# Mutations of an antibody Fv at its interface with ribonuclease VapC

The starting design is an antibody Fv that sits across helices and adjoining loops of ribonuclease VapC from Hyphomicrobiales, mainly through its heavy chain (HC), with support from its light chain (LC). All complexes described here are modelled, and the binding outcomes are predictions drawn from them, not measurements.

Target sequence: MIGVDTNVLVRLFVDDDHRQHKLAVRFFDERSADDAVFISVVTVVEFFWVMKRTYKRKPAAILDLLTGMLESEDAIFEKADEIRQVIALARQTGADLADLLIARSGQMAGCRTSVTFDQPAAKLASGMELLK

Starting design: VH: QVQLVQSGSELKKPGASVKVSCKASGYIIRIYYINWVRQAPGQGLEWMGWINTGTGKPTYAQGFTGRFVFSLDTSVSTAYLQISSLKAEDTAVYYCARALLDLRPDNRFLNTIDVWGQGTTVTVSS VL: DIQMTQSPSTLSASVGDRVTITCRASQSISNYLAWYQQKPGKAPKLLIYKASSLESGVPSRFSGSGSGTEFTLTISSLQPDDFATYYCQQNYDKPLTFGQGTKLEIK

Structure prediction before any mutation:
């Protein structure tokens, strides 16, 4: 089992550096259920942020990429069931994936709420409140 | 070595059904599309659509939304094309093909085919 | 739908010749174009993607150029192994569409 960082995952799905894109494709082609990639929750959050903010990709397309990887036997996600539920919620509500993961993590730790200055997050992400 | 190996040629009568298999070997990761491409005798290549191997969701070109069904069995790393109510005009070579995945700045997926199956000839005659 | 028109439909040439095949799109497709080679009885093989990028293992005598609506595939010095049918394909928008093909024959 081999862990991957955000940059390897970005290069798999973005061919703006062709050499690195081909290396990432080859690396993933060489994986199997017995030698899977590991993707941490931290990598999921960072990947979503980088794709959305740096590469200006739309949330729906990024969620489609993550969904495809979650269904793969070659990829093992930290807290995969939680991430699947949060992706479904992001599609239903339009809330940001990272906001939903923050709120879910707080809920699982016993928090009664999570606070934010971000009005869209407070409006759309169940479990978040605007700090006034 | 990444390969797509298709099932053998089929000779069918009009009205029958056929199921073409496309077995992936050398990779099993479900982040690629499998395209289906038709080539009638003496004709060019025609894109039929694709299936997202991660989600199992098919997409069909407009001439292929009825009698043509794409499916996936991940337990054997195999994609399928099923054609029902076969017509003589369905006589063709059918290819499966893996697409390279690239999320473009316009939020569309660039679907560049990098690996082709060997093709399956389906002949429909009375 | 985006139509792809190749020219010529048939090209006769000799070993050593420089040949050029043209592909025109009915609307701009930026550089989202691939070139394939197909020999009789065989599956197509990817040569060029993103209009000008050479696929791994493809001989350097093949090159692609163009953007927008006009694209060319060039073989700088034709070899016996290059006699085949060549297809362009746009992958800018669904449905993905192929050109009609160019059959390259030995003269």
């Amino acid at each position: 089992m081999i862990g991957v960082d955000t940059n390897v995952l970005v290069r798999l799905f973005v061919d703006d550096d062709h050499r690195q894109h081909k290396l990432a494709v080859r690396f993933f082609d060489e994986r199997s259920a017995d030698d899977a990639v590991f993707i941490s929750v931290v990598t999921v959050v960072e990947f979503f942020w980088v794709m959305k903010r740096t590469y200006k990709r739309k949330p729906a397309a990024i969620l489609d990429l993550l969904t495809g990887m979650l269904e793969s036997e070659d990829a093992i996600f930290e807290k995969a069931d939680e991430i699947r539920q949060v992706i479904a919620l992001a599609r239903q509500t339009g809330a940001d994936l990272a906001d939903l993961l923050i709120a879910r993590s707080g809920q699982m730790a016993g928090c009664r709420t999570s606070v934010t200055f971000d009005q869209p997050a407070a409006k759309l992400a169940s479990g978040m409140e605007l700090l006034k | 070595q990444v390969q797509l190996v298709q099932s053998g040629s089929e000779l069918k009568k009009p009205g029958a059904s056929v199921k073409v298999s496309c077995k992936a070997s050398g990779y099993i990761i479900r982040i690629y599309y499998i395209n289906w491409v038709r080539q009638a005798p003496g004709q060019g290549l025609e894109w039929m659509g694709w299936i997202n191997t991660g989600t199992g969701k098919p997409t069909y070109a407009q001439g292929f939304t009825g009698r043509f069904v794409f499916s996936l069995d991940t337990s054997v790393s195999t994609a399928y094309l099923q054609i029902s109510s076969l017509k003589a005009e369905d006589t063709a070579v059918y290819y499966c093909a893996r697409a390279l995945l690239d999320l473009r700045p316009d939020n569309r997926f660039l679907n560049t085919i990098d690996v082709w199956g060997q093709g399956t000839t389906v002949t429909v005659s009375s | 739908d985006i139509q792809m028109t190749q020219s010529p439909s048939t090209l006769s040439a000799s070993v050593g010749d420089r040949v050029t095949i043209t592909c025109r799109a009915s609307q701009s497709i930026s550089n989202y174009l691939a070139w394939y080679q197909q020999k009789p009885g065989k599956a197509p093989k990817l040569l060029i993607y993103k209009a000008s990028s050479l696929e791994s293992g493809v001989p350097s005598r093949f090159s692609g150029s163009g953007s927008g609506t006009e694209f060319t595939l060039t073989i700088s010095s034709l070899q016996p192994d290059d006699f085949a049918t060549y297809y362009c394909q746009q992958n800018y928008d669904k449905p993905l569409t192929f050109g009609q093909g160019t059959k390259l024959e030995i003269k």

Numbering is sequential along each chain, not by an antibody scheme. In CDR-H1, HC Ile28, Arg30 and Ile31 lie along the target from Met69 to Asp74. In CDR-H3, HC Leu103 rests against target Arg57, Ala61 and Leu65. Salt bridges join HC Arg98 to target Asp29, LC Lys50 to target Asp15, and LC Glu55 to target Lys22. This is the first working design, and each mutant is built on and compared with the current one.

## Mutant 1

With HC Arg30 to Gln, predicted binding is essentially unchanged, and the working design stays. Arginine lies against target Glu71, Ser72 and Glu73, whereas the shorter, neutral glutamine keeps only Ser72. The charge and extra reach appear to contribute little.

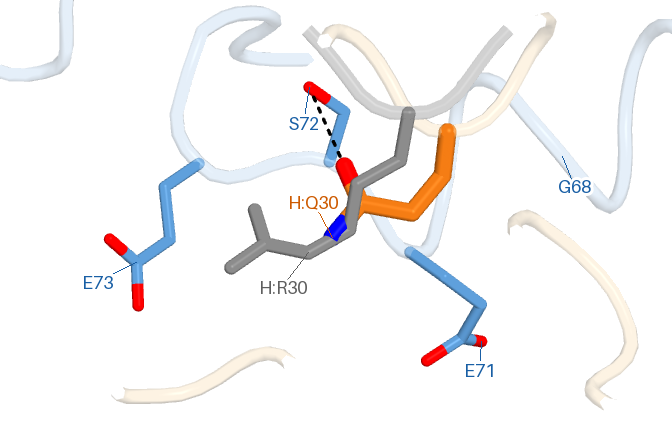
HC Arg30 to Gln, with the old side chain in gray, the new one in orange, and target Gly68, Glu71, Ser72 and Glu73 in blue. These views use one predicted model apiece and draw its polar contacts as dashes; the discussion ignores those that don't recur across predictions.

## Mutant 2

Combining HC Arg30 to Ile, Ile31 to Phe and Gly54 to Ser scores far below the working design. Beforehand, HC Arg30 meets target Glu71 to Glu73, HC Ile31 meets target Met69, and HC Gly54 grazes target Gly68 and Glu71. The mutant cannot be placed reliably, so crowding by the phenyl ring is only a conjecture.

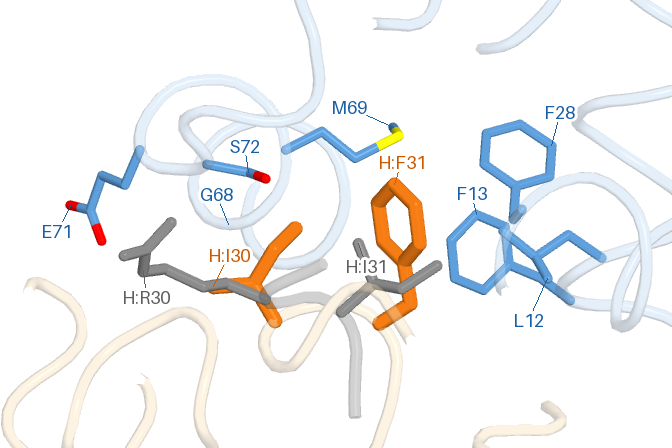
HC Ile31 to Phe and Arg30 to Ile, with target residues including Phe13, Met69 and Glu71.

## Mutant 3

HC Ile31 to Val, Gly54 to Pro and Arg98 to Gln are together expected to reduce affinity greatly. No dependable binding geometry emerges. Glutamine cannot keep the salt bridge to target Asp29, but valine also offers target Met69 less surface and proline may distort CDR-H2, so the cause is unresolved.

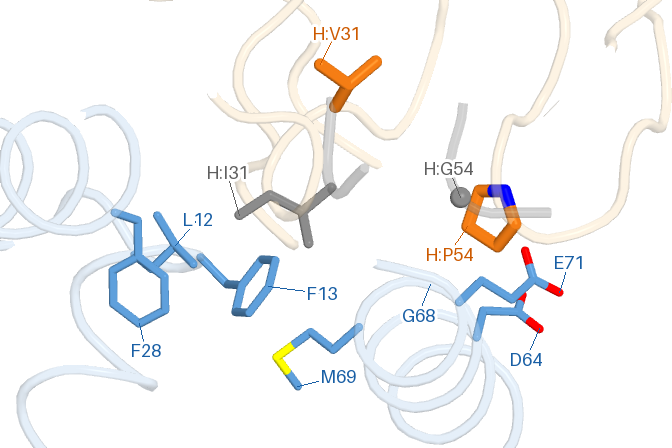
HC Gly54 to Pro and Ile31 to Val, with target residues including Phe13, Asp64, Gly68 and Met69.

## Mutant 4

A mutant carrying HC Arg30 to Ala, HC Leu103 to Lys and LC Glu55 to Lys is far less likely to bind, by the model. Its position on the target is uncertain. Repulsion is plausible, since one lysine replaces a leucine beside target Arg57 and the other replaces the acidic partner of target Lys22.

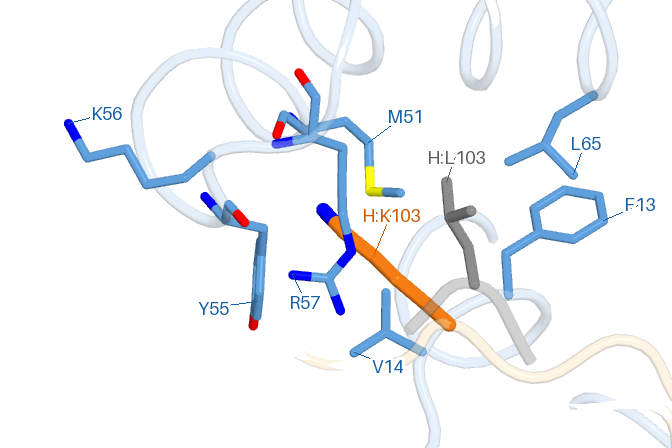
HC Leu103 to Lys, overlaid on the working design's pose, with target residues including Phe13, Met51, Arg57 and Leu65.

## Mutant 5

With HC Ile28 to Met, HC Tyr32 to Phe and LC Tyr49 to Asp, predicted binding is greatly improved, and all three enter the working design. The longer, flexible methionine keeps target Asp74 and also reaches target Phe28 and Ser72. In the framework, LC Asp49 preserves the hydrogen bond to target His18 and replaces simple packing against target Lys22 with a salt bridge. These gains seem to outweigh the hydrogen bonds lost between HC Tyr32 and target Asp29 and between LC Lys50 and the target Asp15 backbone, though the contributions are not separated here.

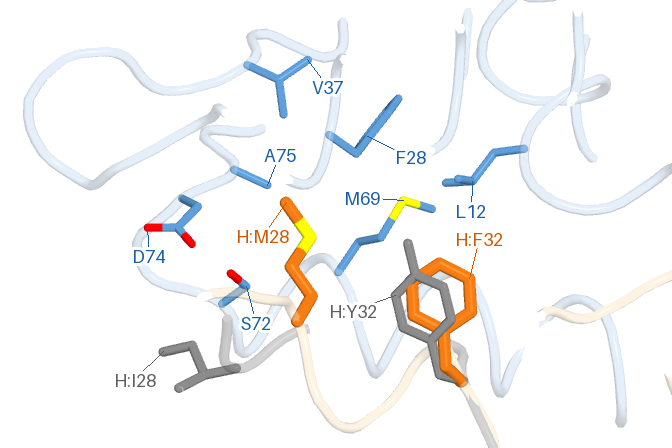
HC Ile28 to Met and Tyr32 to Phe, with the old binder overlaid on the new pose and target residues including Leu12, Phe28, Ser72 and Asp74.

## Mutant 6

The combination of HC Arg98 to Gly, Pro105 to Val and Asp106 to Glu comes out far behind in the prediction. It yields no trustworthy complex. HC Pro105 only brushes target Arg57 and HC Asp106 has no stable partner, so suspicion falls on losing the salt bridge from HC Arg98 to target Asp29, as in mutant 3.

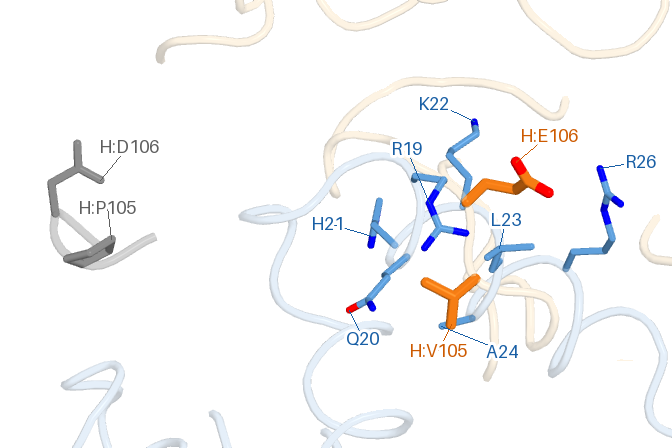
HC Pro105 to Val and Asp106 to Glu, overlaid on the working design's pose, with target residues including Arg19, His21, Lys22 and Arg26.

## Mutant 7

HC Met28 to Phe, HC Arg108 to Val and LC Asp49 to Tyr together reduce predicted binding sharply. The rigid phenyl ring loses methionine's contacts with target Phe28 and Ser72 and scarcely reaches Asp74. LC Tyr49 holds target His18 but gives up the salt bridge to target Lys22. HC position 108 makes no lasting contact in either form, so undoing the gains of mutant 5 is the likelier explanation.

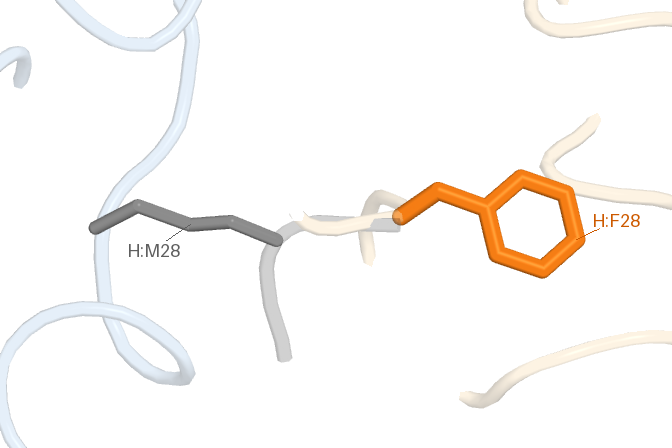
HC Met28 to Phe, with the old binder overlaid on the new pose and no target residue near enough to draw.

## Mutant 8

With HC Arg104 to Pro, HC Pro105 to Val and LC Glu55 to Phe, the design scores below the working design. HC Val105 packs against target Arg57, but the backbone hydrogen bond from HC position 104 to that residue disappears. LC Phe55 cannot form a salt bridge with target Lys22, and new hydrogen bonds to that lysine from LC Ser53 and Leu54 apparently do not offset the losses.

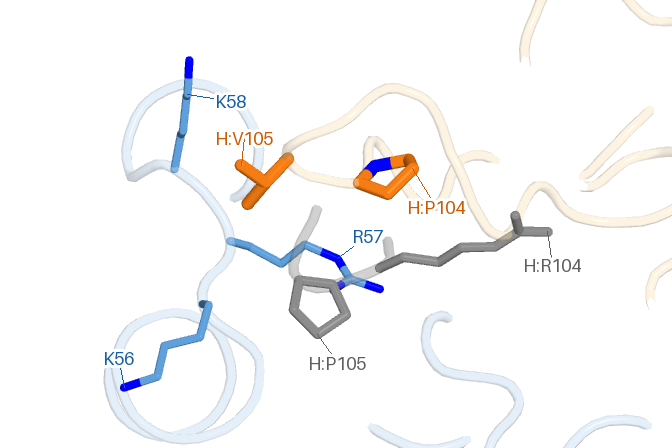
HC Pro105 to Val and Arg104 to Pro, with the old binder overlaid on the new pose beside target Lys56, Arg57 and Lys58.

## Mutant 9

HC Leu103 to Tyr comes out about level in the prediction and is not adopted. The backbone hydrogen bonds to target Phe13 and Arg57 are lost, while the ring settles against target Ala61, Asp64 and Leu65. The exchange seems roughly even.

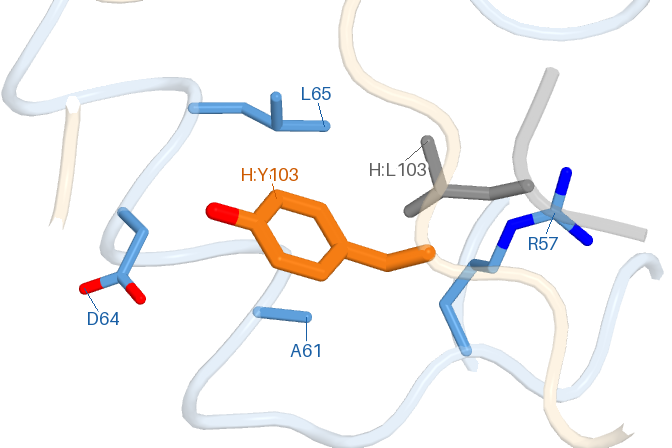
HC Leu103 to Tyr, with the old binder overlaid on the new pose beside target Arg57, Ala61, Asp64 and Leu65.

## Mutant 10

HC Phe32 to His, Leu100 to Phe and Leu103 to Trp are jointly expected to reduce affinity. HC Phe100 adds contact with target His21, HC Trp103 adds target Met51, Ala61 and Ile62, and HC His32 remains marginal. However, LC Asp49 loses its hold on target His18. Extra bulk in CDR-H3 may therefore come at the expense of the LC's fit.

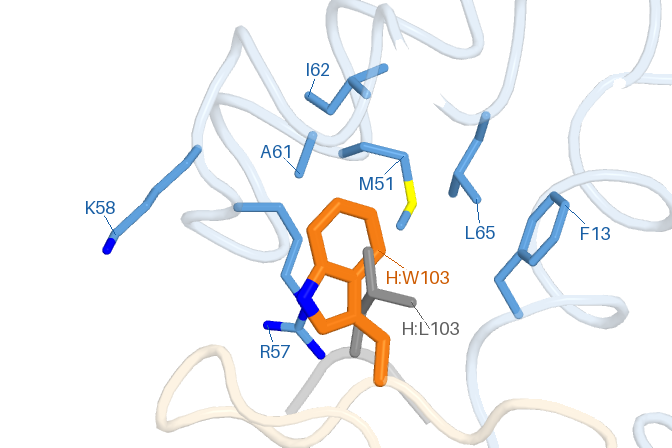
HC Leu103 to Trp, with target residues including Phe13, Met51, Arg57, Ile62 and Leu65.

## Mutant 11

HC Asp106 to Glu makes the design more likely to bind, by the model, and is carried forward. Neither acid contacts the target steadily, so direct contacts do not explain the result. Nearby, HC Arg104 gains packing with target Val14 and Asp16 and a hydrogen bond to the target Asp15 backbone, while HC Leu103 stops packing against target Arg57. The longer side chain may act by reshaping CDR-H3.

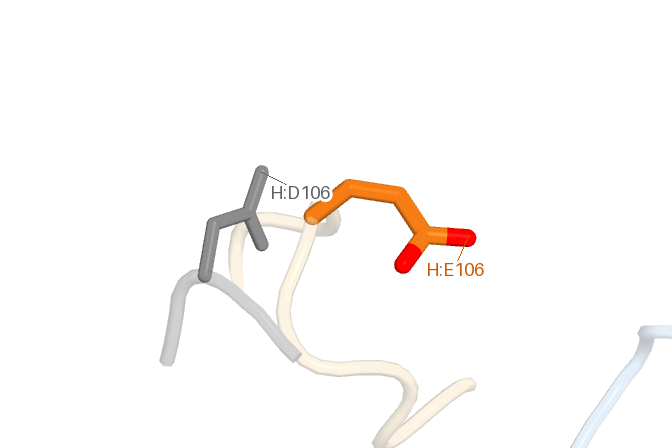
HC Asp106 to Glu, with no target residue near enough to draw.

## Mutant 12

Reverting HC Met28 to Ile greatly reduces predicted binding. Methionine here spans target Phe28, Met69, Ser72, Asp74 and Ala75, whereas the branched isoleucine keeps only the polar Ser72 and Asp74. HC Arg104 also loses contacts with target Val14 and Asp15. This single mutation isolates the methionine's value, which probably lies in reaching the hydrophobic residues.

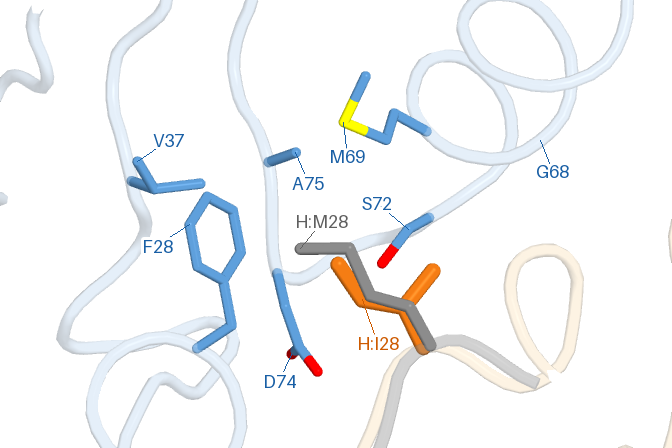
HC Met28 to Ile, with target residues including Phe28, Met69, Ser72, Asp74 and Ala75.

## Mutant 13

A mutant with HC Tyr27 to Phe, Ile31 to Thr and Leu103 to Ile scores far below the working design. HC position 27 stays peripheral. The smaller, polar HC Thr31 keeps target Phe13 but loses Gly68 and Met69. HC Ile103 gains target Arg57 and Leu65, while HC Arg104 and Pro105 leave target Tyr55. Poorer CDR-H1 packing, a shifted CDR-H3 or both could be responsible.

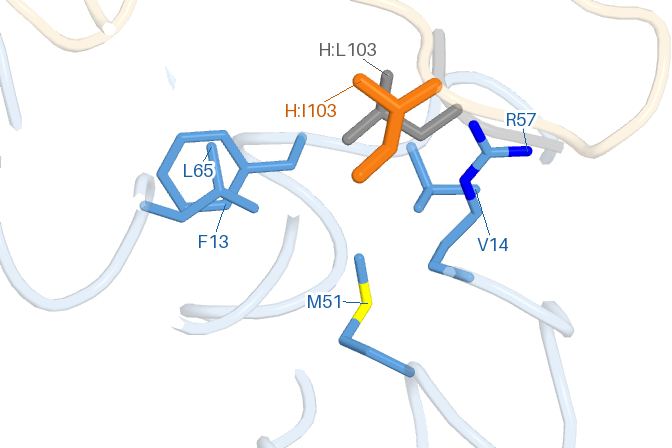
HC Leu103 to Ile, with target Phe13, Val14, Met51, Arg57 and Leu65.

## Mutant 14

HC Gly54 to Asn, Leu101 to Lys and Leu103 to Tyr are together expected to enhance affinity, and all are kept. They converge on target Asp64. HC Asn54 hydrogen-bonds to its side chain and backbone, where glycine has no steady contact. HC Lys101 leaves target Phe13 to form a salt bridge with the aspartate. HC Tyr103 trades target Phe13 and Met51 for Ala61, Leu65 and another hydrogen bond to Asp64.

This network seems to outweigh losses elsewhere, including a salt bridge between HC Arg30 and target Glu71. Because the tyrosine alone is neutral in mutant 9, the gain probably depends on its companions or on the altered loop.

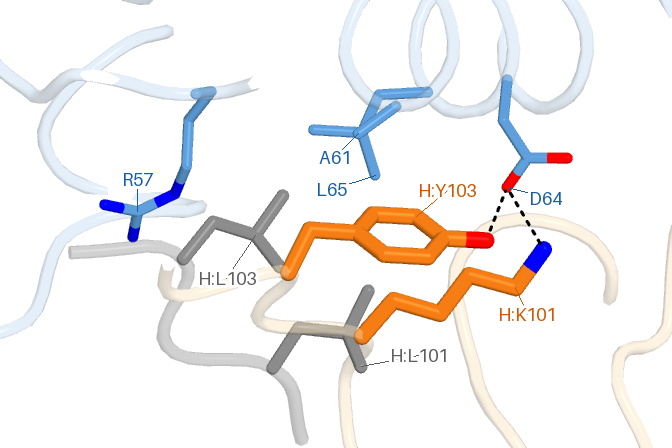
HC Leu103 to Tyr and Leu101 to Lys, with the old binder overlaid on the new pose beside target Arg57, Ala61, Asp64 and Leu65.

## The resulting design and the target's preferences

Mutant 14 is the best design overall and comes out far ahead of the start in the prediction, with a confidently modelled interface. It carries HC Met28, Phe32, Asn54, Lys101, Tyr103 and Glu106, and LC Asp49.

Final design: VH: QVQLVQSGSELKKPGASVKVSCKASGYMIRIFYINWVRQAPGQGLEWMGWINTNTGKPTYAQGFTGRFVFSLDTSVSTAYLQISSLKAEDTAVYYCARALKDYRPENRFLNTIDVWGQGTTVTVSS VL: DIQMTQSPSTLSASVGDRVTITCRASQSISNYLAWYQQKPGKAPKLLIDKASSLESGVPSRFSGSGSGTEFTLTISSLQPDDFATYYCQQNYDKPLTFGQGTKLEIK

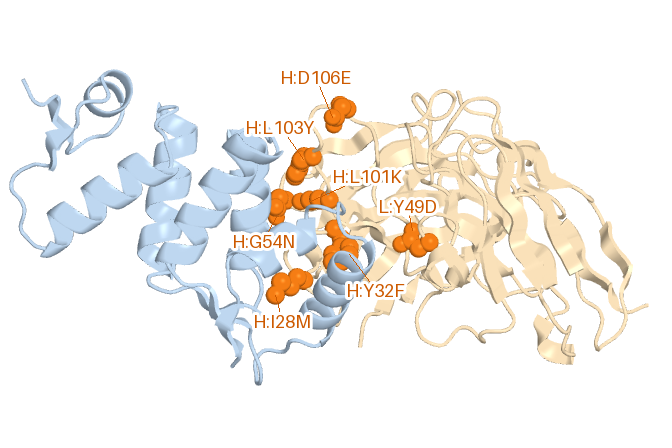
The whole final complex, with the target in pale blue, the binder in pale orange and side chains that differ from the start as orange spheres.

The predictions favor a long, flexible, hydrophobic side chain at HC position 28, reaching target Phe28 and Ala75, and glutamate over aspartate at HC position 106, apparently for an indirect effect on the loop. Single mutations support both choices.

On the less direct evidence of combined mutations, the predictions also favor complementary charges: HC Arg98 opposite target Asp29, and acids at LC positions 49 and 55 around target Lys22. Target Asp64 is well served by a lysine at HC position 101 with hydrogen-bond donors at 54 and 103, and a medium-sized aliphatic residue suits HC position 31. HC position 30 tolerates glutamine.

The changes to avoid are those that accompany reduced predicted binding: isoleucine or phenylalanine at HC position 28, removal of the salt bridges to target Asp29 or Lys22, and several bulky aromatics added to CDR-H3 at once.